The target was a PqqD family protein from an Anaerolineales bacterium, possibly a single domain of it: MTETTRQPQIANDLIWRLLDNNAVVVSPHVGEVRVLNGIGTVIWQLLVEKKSPAQIEDFLVANYDVSHADAQKDIQDFIKDLADRGILIWDS

The starting binder was a nanobody (VHH): QVQLQESGGGLVQAGGSLRLSCAASGSIGSLRIRTWYRQAPGKQREWVATMLGADNLRYASSVEGRFTLSRDNAKNTVYLQMNSLKPEDTAVYYCNLETLSGDYWGQGTQVTVSS

Predicted structure:
């Protein structure tokens, strides 16, 4: 455990499913259903597979039309949004 | 806030060509996937083509070989070159921009192909 490189984790009480290739996630804080779009679902599945944000960045740059800087920011914003909703938590 | 504007539609004879444009404005630093859809009167909206990356282009079988995606990154614009147009290509064509924060849609541009 270190504060400098933290891996986001899926919350233990989370319910989610793929429906028609979109991840459908129930937010534990308010019980709201969040449907991730195609690219959000790709990133979600990588998080389920325990890929680090850096590994996800490399994947996006390799497969999509995005710079490393843009991918890094998008991943950070996505993770923050899900963490604010209680869907992701930081390890420890 | 991202805004999309389609343009380039019109009336063309069968066998002719049109080039559609999808220009995006606003905050553009995010991951962006551009997709063209079309909807003919009385039909469901159908997928036409998607640009996943410069070397990763996908087309519906009904348009493959006739339609070509391209882009101008300086203008944040994706193009759909439509050649060998047929009356069944008549539809309103919509551009979708998929980002991690959500999907954005343009207002559509009418393409009419006369026989």
């Amino acid at each position: 455990m270190t504060e400098t490189t933290r891996q986001p984790q899926i919350a233990n009480d989370l319910i989610w499913r793929l429906l028609d290739n979109n991840a459908v996630v129930v937010s534990p804080h308010v019980g709201e259903v969040r449907v991730l779009n195609g690219i959000g679902t790709v990133i979600w599945q990588l998080l389920v597979e325990k890929k680090s944000p850096a590994q996800i960045e490399d994947f996006l740059v390799a497969n999509y039309d995005v710079s490393h800087a843009d991918a890094q920011k998008d991943i950070q914003d996505f993770i923050k949004d899900l963490a604010d909703r209680g869907i992701l938590i930081w390890d420890s | 806030q991202v805004q999309l504007q389609e343009s380039g539609g019109g009336l063309v004879q069968a066998g002719g060509s049109l080039r559609l444009s999808c220009a995006a404005s606003g905050s553009i630093g995010s991951l962006r996937i551009r997709t063209w859809y079309r909807q003919a009167p009385g039909k469901q909206r159908e997928w036409v083509a998607t640009m996943l990356g410069a070397d990763n282009l996908r087309y519906a079988s009904s348009v493959e070989g006739r339609f070509t995606l391209s882009r101008d990154n300086a203008k944040n614009t994706v193009y759909l070159q439509m050649n060998s147009l047929k009356p069944e290509d008549t539809a309103v064509y919509y551009c979708n921009l998929e980002t991690l924060s959500g999907d954005y849609w343009g207002q559509g541009t009418q393409v009419t192909v006369s026989s």

The site combined helical residues of the target (G38, I39, G40, I43, L60, N63, D70, K73, D74, D77 and F78) with loop residues (N37, Y64, D65 and V66), so it offered both hydrophobic surface and several acidic side chains. Residues are numbered sequentially along each chain, without an antibody numbering scheme. All structures and binding effects here were computed rather than measured, and they could be mistaken.

## Trial 1: D103S

Binder D103, in CDR3, formed a hydrogen bond with target N37. I'd call D103S neutral for predicted binding. The serine made no lasting contact, and binder E98 lost its hydrogen bond to the backbone of target I39. Those bonds may have been worth little, or removing a negative charge near an acidic target may have offset their loss. The starting design remained the best so far.

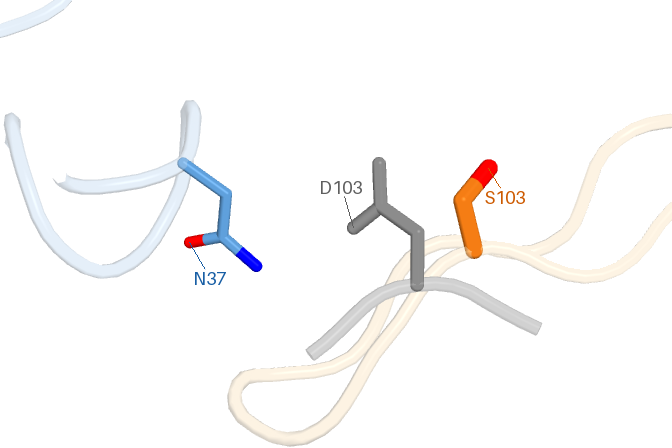
D103S near target N37, with the old side chain in gray, the new one in orange and target residues in blue. Here and below, any dashes link polar atoms that lie close in one sampled model; the text goes by what most predictions agree on, which may be fewer bonds.

## Trial 2: L31K+I33W

Both swaps were in CDR1. Binder L31 lay against target I39, L60, Y64 and V66, with its backbone hydrogen-bonded to target D74, while binder I33 touched target I39 and Y64.

The binder with L31K+I33W should, by prediction, bind far less avidly than the best design so far. It could not be placed reliably on the target. Burying a lysine among hydrophobic residues is costly, and tryptophan needs much more room than isoleucine, so either swap could have been responsible. Neither was kept.

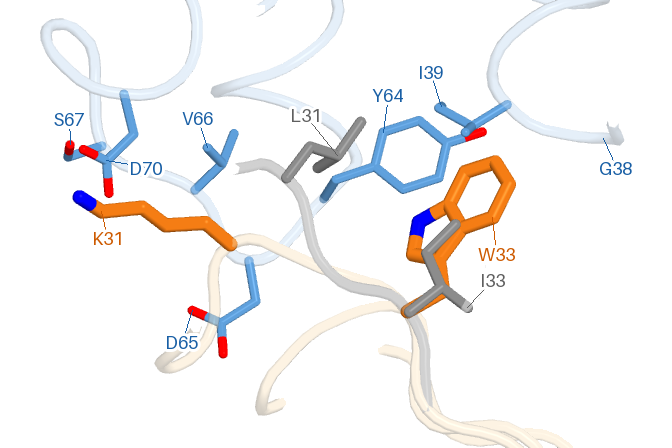
L31K+I33W laid onto the earlier design's pose, with target G38, I39, Y64, D65, V66, S67 and D70.

## Trial 3: S30Y

Binder S30, in CDR1, only grazed target D74. S30Y was predicted to be beneficial for binding relative to the best design so far. The tyrosine rested against target D70, K73 and D74, and its backbone formed a hydrogen bond with D74. Charged side chains have carbon stems on which a ring can lie, and tyrosine probably covered helix surface that serine was too short to reach. S30Y was carried forward.

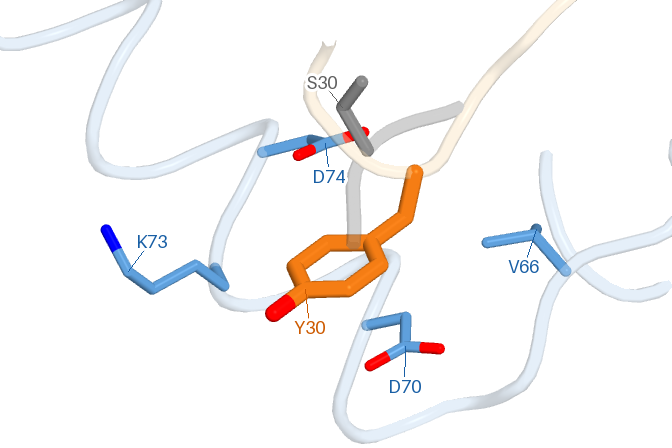
S30Y beside target V66, D70, K73 and D74.

## Trial 4: R58E+D103T

Binder R58, in CDR2, had no persistent contact with the target, and binder D103 was hydrogen-bonded to target N37. When introduced into this binder, R58E+D103T improved predicted binding.

E58 also stayed clear of the target. T103 kept the hydrogen bond to target N37, and the backbone of binder G102 gained one to the same residue. Threonine may have suited this spot because it shed the charge while keeping a bond that serine had lost. The swaps were not tested separately, however, so neither could take the credit. Both were carried forward.

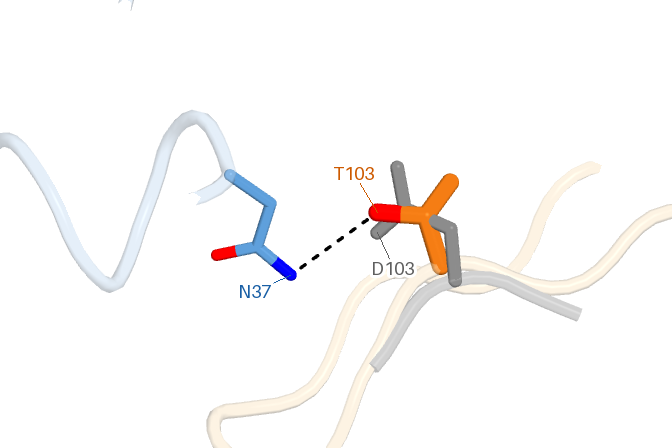
D103T beside target N37.

## Trial 5: Y30S+G53S

Binder Y30 lay along target D70, K73 and D74, and binder G53, in CDR2, brushed target N63, Y64 and D65. In the Y30S+G53S variant, the modelled interaction was greatly weakened.

S30 touched and hydrogen-bonded to target D70 but no longer engaged K73 or D74, while S53 settled against target Y64 and D65. Losing the ring was a plausible cause, though this trial could not separate the swaps. Both were dropped.

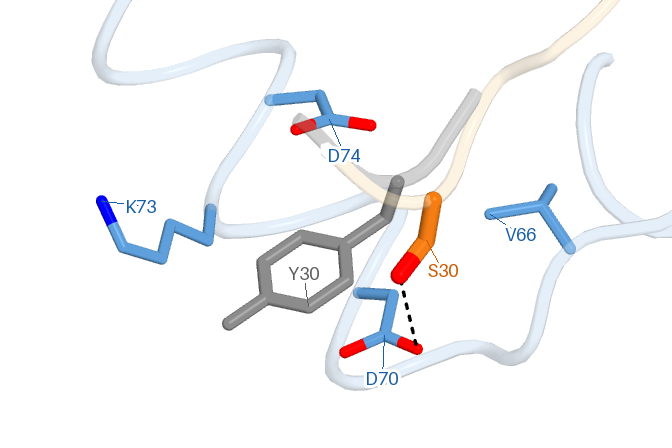
Y30S with target V66, D70, K73 and D74.

## Trial 6: L31S

Binder L31 sat among target I39, L60, Y64 and V66. I'd call L31S a heavy loser for predicted binding. The model found no dependable pose for the variant. Serine is small and polar, and it presumably left this hydrophobic patch unfilled. Because the swap came alone, it pointed directly to L31 as an anchor, and the leucine stayed.

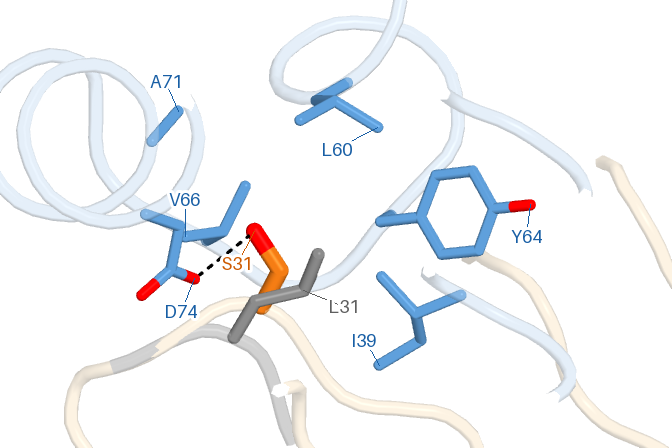
L31S with target I39, L60, Y64, V66, A71 and D74.

## Trial 7: Y30S

This swap removed only the tyrosine that covered target D70, K73 and D74. The binder with Y30S was expected to bind less avidly than the best design so far.

S30 again touched and hydrogen-bonded to target D70, and binder G102 lost its backbone bond to target N37. One small polar contact apparently could not replace the ring's broad coverage. The drop was smaller than with Y30S+G53S, hinting that G53S had added to the cost in that pair. Y30 was retained.

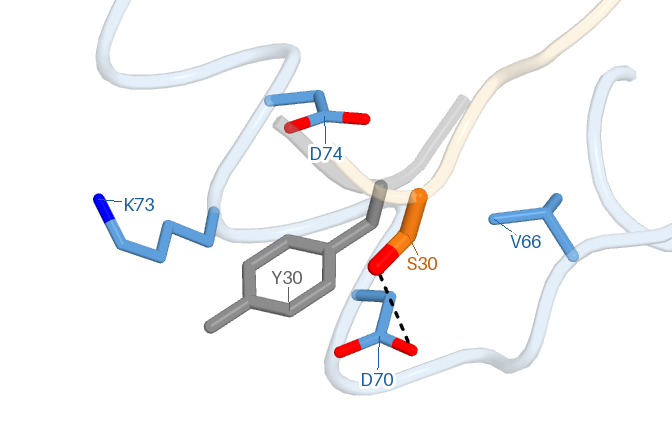
Y30S next to target V66, D70, K73 and D74.

## Trial 8: N56T+E98N

Binder N56, in CDR2, made only glancing contact with target N63. Binder E98, in CDR3, lay against target N37, G38 and I39 and hydrogen-bonded to the backbone of the latter two.

In the model, N56T+E98N was strongly detrimental to binding relative to the best design so far. No trustworthy pose emerged. Backbone NH groups at the start of a helix are good partners for a carboxylate, and the shorter, neutral asparagine may have failed to meet them. That made E98N the likelier culprit, but N56T could not be excluded. Neither was kept.

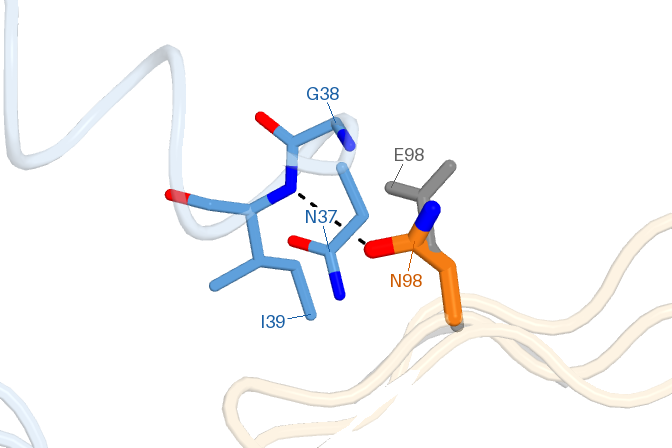
E98N with target N37, G38 and I39.

## Trial 9: Y30F+T99I

Binder Y30 contacted target D70, K73 and D74, while binder T99, in CDR3, hydrogen-bonded to target N37 through its backbone. When introduced together, Y30F+T99I severely impaired predicted binding.

F30 kept the contacts with target D70 and D74, including the backbone bond, but lost K73. I99 kept its backbone bond to target N37. Elsewhere, binder T103 lost its bond to N37, and binder N56 gained one to the backbone of target N63. Each swap removed a hydroxyl, and either might have mattered, but these modest contact changes did not explain so large a drop. The pair was discarded.

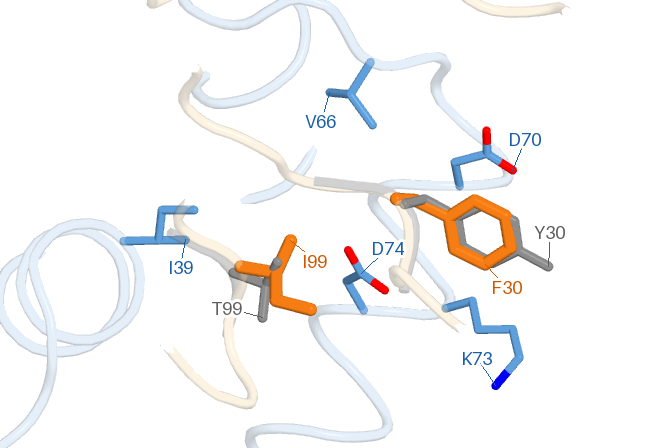
Y30F+T99I with target I39, V66, D70, K73 and D74.

## Trial 10: G29K

Binder G29, in CDR1, scarcely reached target D74. In the G29K variant, the predicted interaction was strengthened. The lysine lay against target D74 and formed a salt bridge with target D77. These aspartates sit about one helical turn apart, and a long, positive side chain probably suited them by running past one to pair with the other. G29K joined S30Y, R58E and D103T in the best design so far.

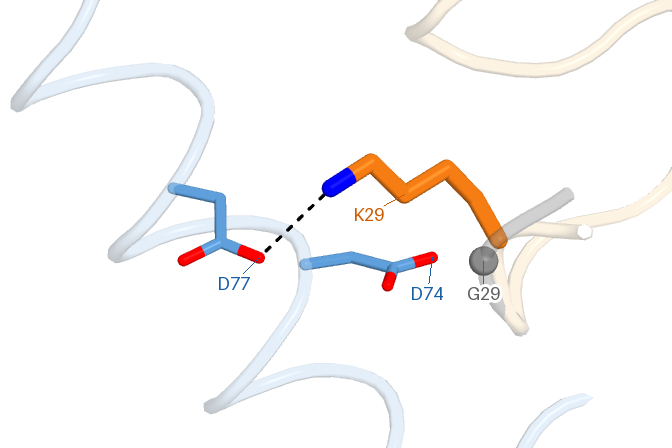
G29K with target D74 and D77.

## Trial 11: Y30S

Binder Y30, now next to K29, still covered target D70, K73 and D74. I'd call Y30S a loser for predicted binding in this setting too.

S30 made only a hydrogen bond to target D74. Binder K29 lost its hold on target D74 and D77, and binder E98 lost contact with target G38. Gains elsewhere did not compensate: binder L52 touched target Y64, binder N56 bonded to the backbone of target N63, and the backbone of binder L100 bonded to target N37. The ring may therefore also have helped to position its lysine neighbor. The swap was rejected.

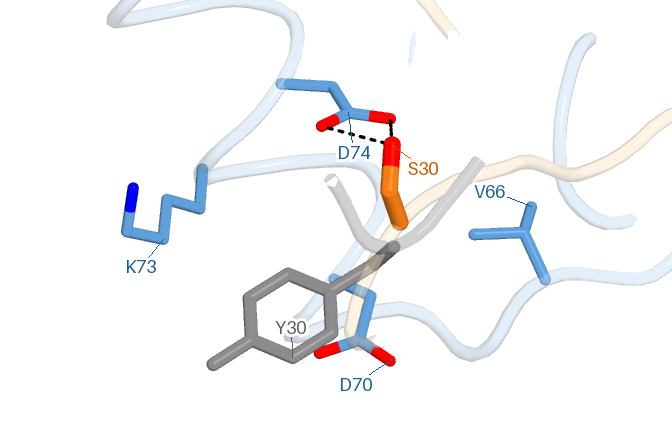
Y30S shown with target V66, D70, K73 and D74.

## Trial 12: I33N

Binder I33 rested on target I39 and Y64. The binder with I33N was predicted to bind far less avidly than the best design so far.

N33 made no stable contact, and the binder shifted on the target. Binder Y30 left target D70 and met I39 and L60, while binder K29 exchanged its earlier contacts for a salt bridge with target D74. Asparagine is close to isoleucine in size but polar, which suggested that hydrophobic contact here helped hold the pose. I33 stayed.

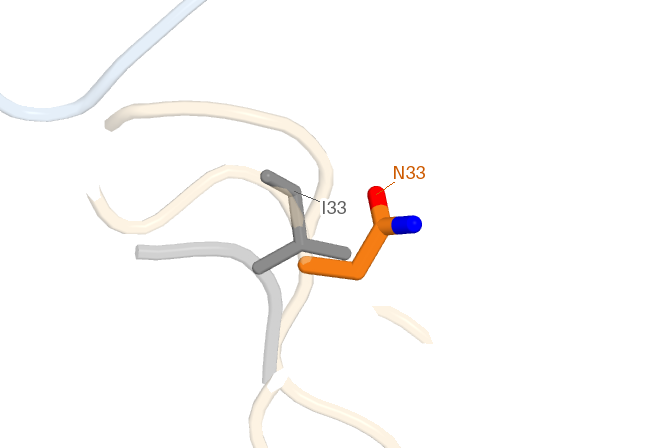
I33N with the old binder laid onto the new pose, where no target residue was close enough to be drawn.

## Trial 13: G53S+T99S

Binder G53 lightly touched target N63, Y64 and D65, and the backbone of binder T99 bonded to target N37. G53S+T99S was computed to be detrimental to binding relative to the best design so far.

S53 lay against target Y64 and D65, and S99 kept the backbone bond, but binder Y30 lost contact with target K73. The local contacts offered no clear reason for the decline, and neither swap was adopted.

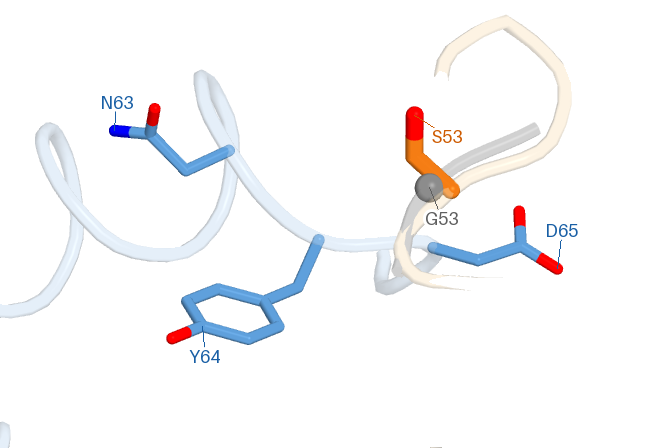
G53S with target N63, Y64 and D65.

## Trial 14: T99S

Here the only change was to binder T99, whose contact with target N37 came through its backbone. When introduced alone, T99S impaired predicted binding.

The backbone bond survived, but binder T103 lost its bond to target N37 and binder Y30 lost contact with target K73. Threonine's combination of a branch and a hydroxyl may have helped shape CDR3, since serine lacks the first and the isoleucine tried earlier lacks the second. This swap could account for the preceding trial's decline, and T99 was retained.

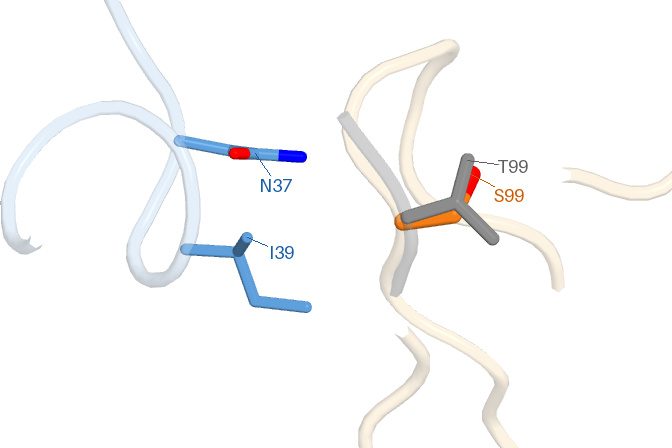
T99S with target N37 and I39.

## Trial 15: G53S

Binder G53 lay at the edge of target N63, Y64 and D65. In the G53S variant, the modelled interaction was essentially preserved. S53 pressed against target Y64 and D65, and binder L52 gained contact with Y64. There seemed to be room for a serine, but the added contact brought no evident benefit, so the best design so far was unchanged.

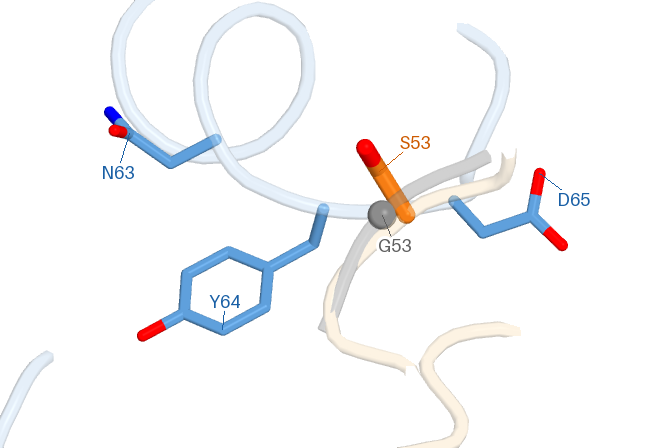
G53S beside target N63, Y64 and D65.

## Trial 16: Y30R

Binder Y30 lay across target D70, K73 and D74, with a backbone bond to D74. I'd call Y30R a loser for predicted binding, by a wide margin.

R30 touched target D74 and formed salt bridges with D74 and D77, while binder K29 lost its contacts with both. Binder E98 lost contact with target G38, and binder N56 gained a bond to the backbone of target N63. The arginine appeared to take over the lysine's partners while abandoning the surface the ring had covered. Y30 stayed.

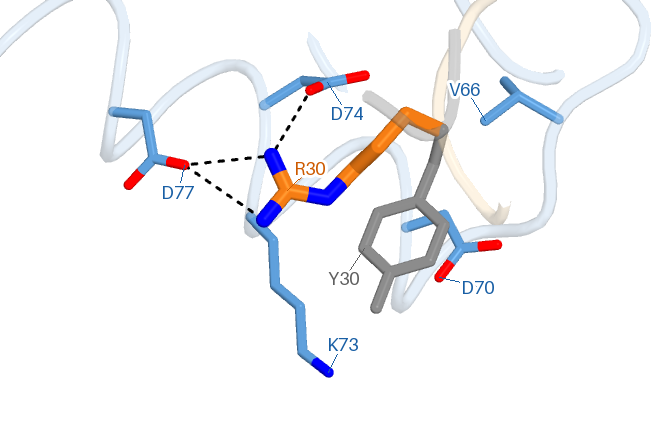
Y30R with target V66, D70, K73, D74 and D77.

## Trial 17: L52V

Binder L52, in CDR2, shared a backbone-to-backbone hydrogen bond with target D65. The binder with L52V was expected to bind about as avidly as the best design so far.

V52 touched target Y64 instead. Binder E98 lost contact with target G38, and binder G102 and T103 lost their bonds to target N37. The position seemed to accept either aliphatic residue, and those bonds to N37 may have been individually minor. The swap was not carried forward.

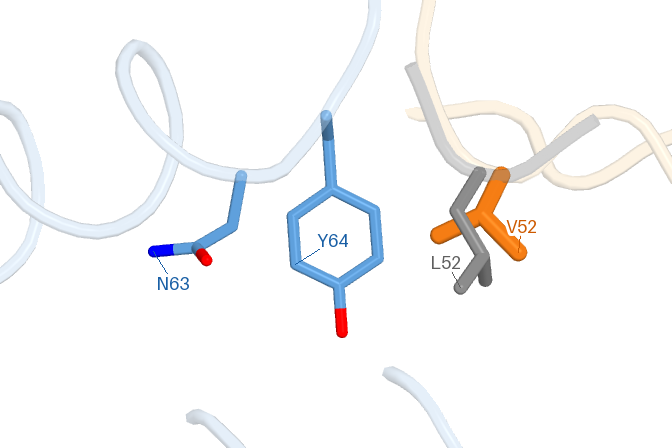
L52V with target N63 and Y64.

## Trial 18: L31A

Binder L31 filled the patch formed by target I39, L60, Y64 and V66. L31A was predicted to be highly detrimental to binding relative to the best design so far. The variant had no reliable pose. Alanine is nonpolar yet fared as poorly as serine, suggesting that the patch needed leucine's bulk as well as its hydrophobicity. The swap was discarded.

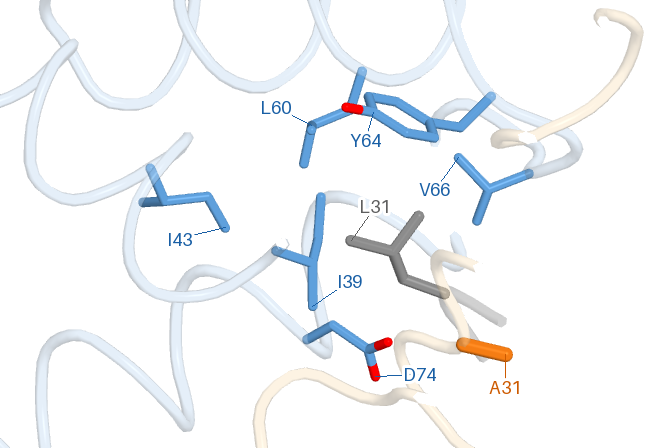
L31A laid onto the earlier design's pose, with target I39, I43, L60, Y64, V66 and D74.

## The resulting design

The best design overall came from trial 10 and carried G29K+S30Y+R58E+D103T. It was predicted to bind far better than the starting nanobody, with a confidently modelled interface.

Its sequence was: QVQLQESGGGLVQAGGSLRLSCAASGSIKYLRIRTWYRQAPGKQREWVATMLGADNLEYASSVEGRFTLSRDNAKNTVYLQMNSLKPEDTAVYYCNLETLSGTYWGQGTQVTVSS

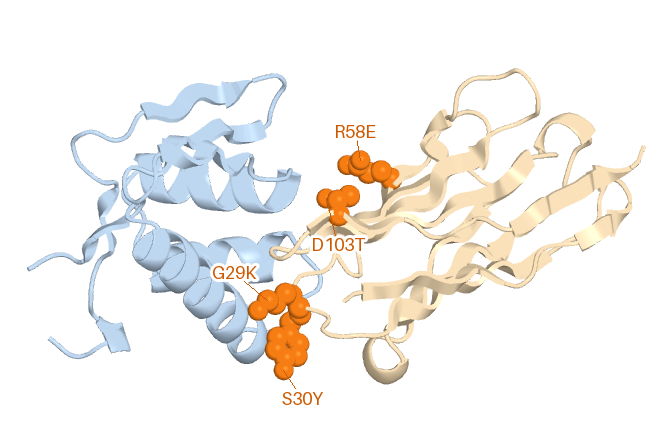
The whole final complex, with the target in pale blue, the binder in pale orange and the side chains that differ from the start as orange spheres.

The predictions favored a hydrophobic center, with leucine at binder position 31 against target I39, L60, Y64 and V66, and isoleucine at 33 against I39 and Y64. Binder L100 covered target I39, I43, D74 and F78, though it was never varied. Along the target's acidic helix, they favored tyrosine at binder position 30 over D70, K73 and D74, and lysine at 29 reaching D77.

Around target N37, G38 and I39, the favored binder kept E98 and T99, although E98 was changed only in a pair. T103 and E58 were likewise supported only together. Target D65 formed salt bridges with binder R34 and R71 and a hydrogen bond with binder N73, all untested. Binder positions 52 and 53 tolerated the conservative swaps tried alone, without gain.

The predictions argued against small side chains at binder position 31, a polar one at 33, serine at 99, and serine or arginine at 30. Positive charge was favored where it added a new contact with the acidic helix, but not where it replaced the tyrosine ring.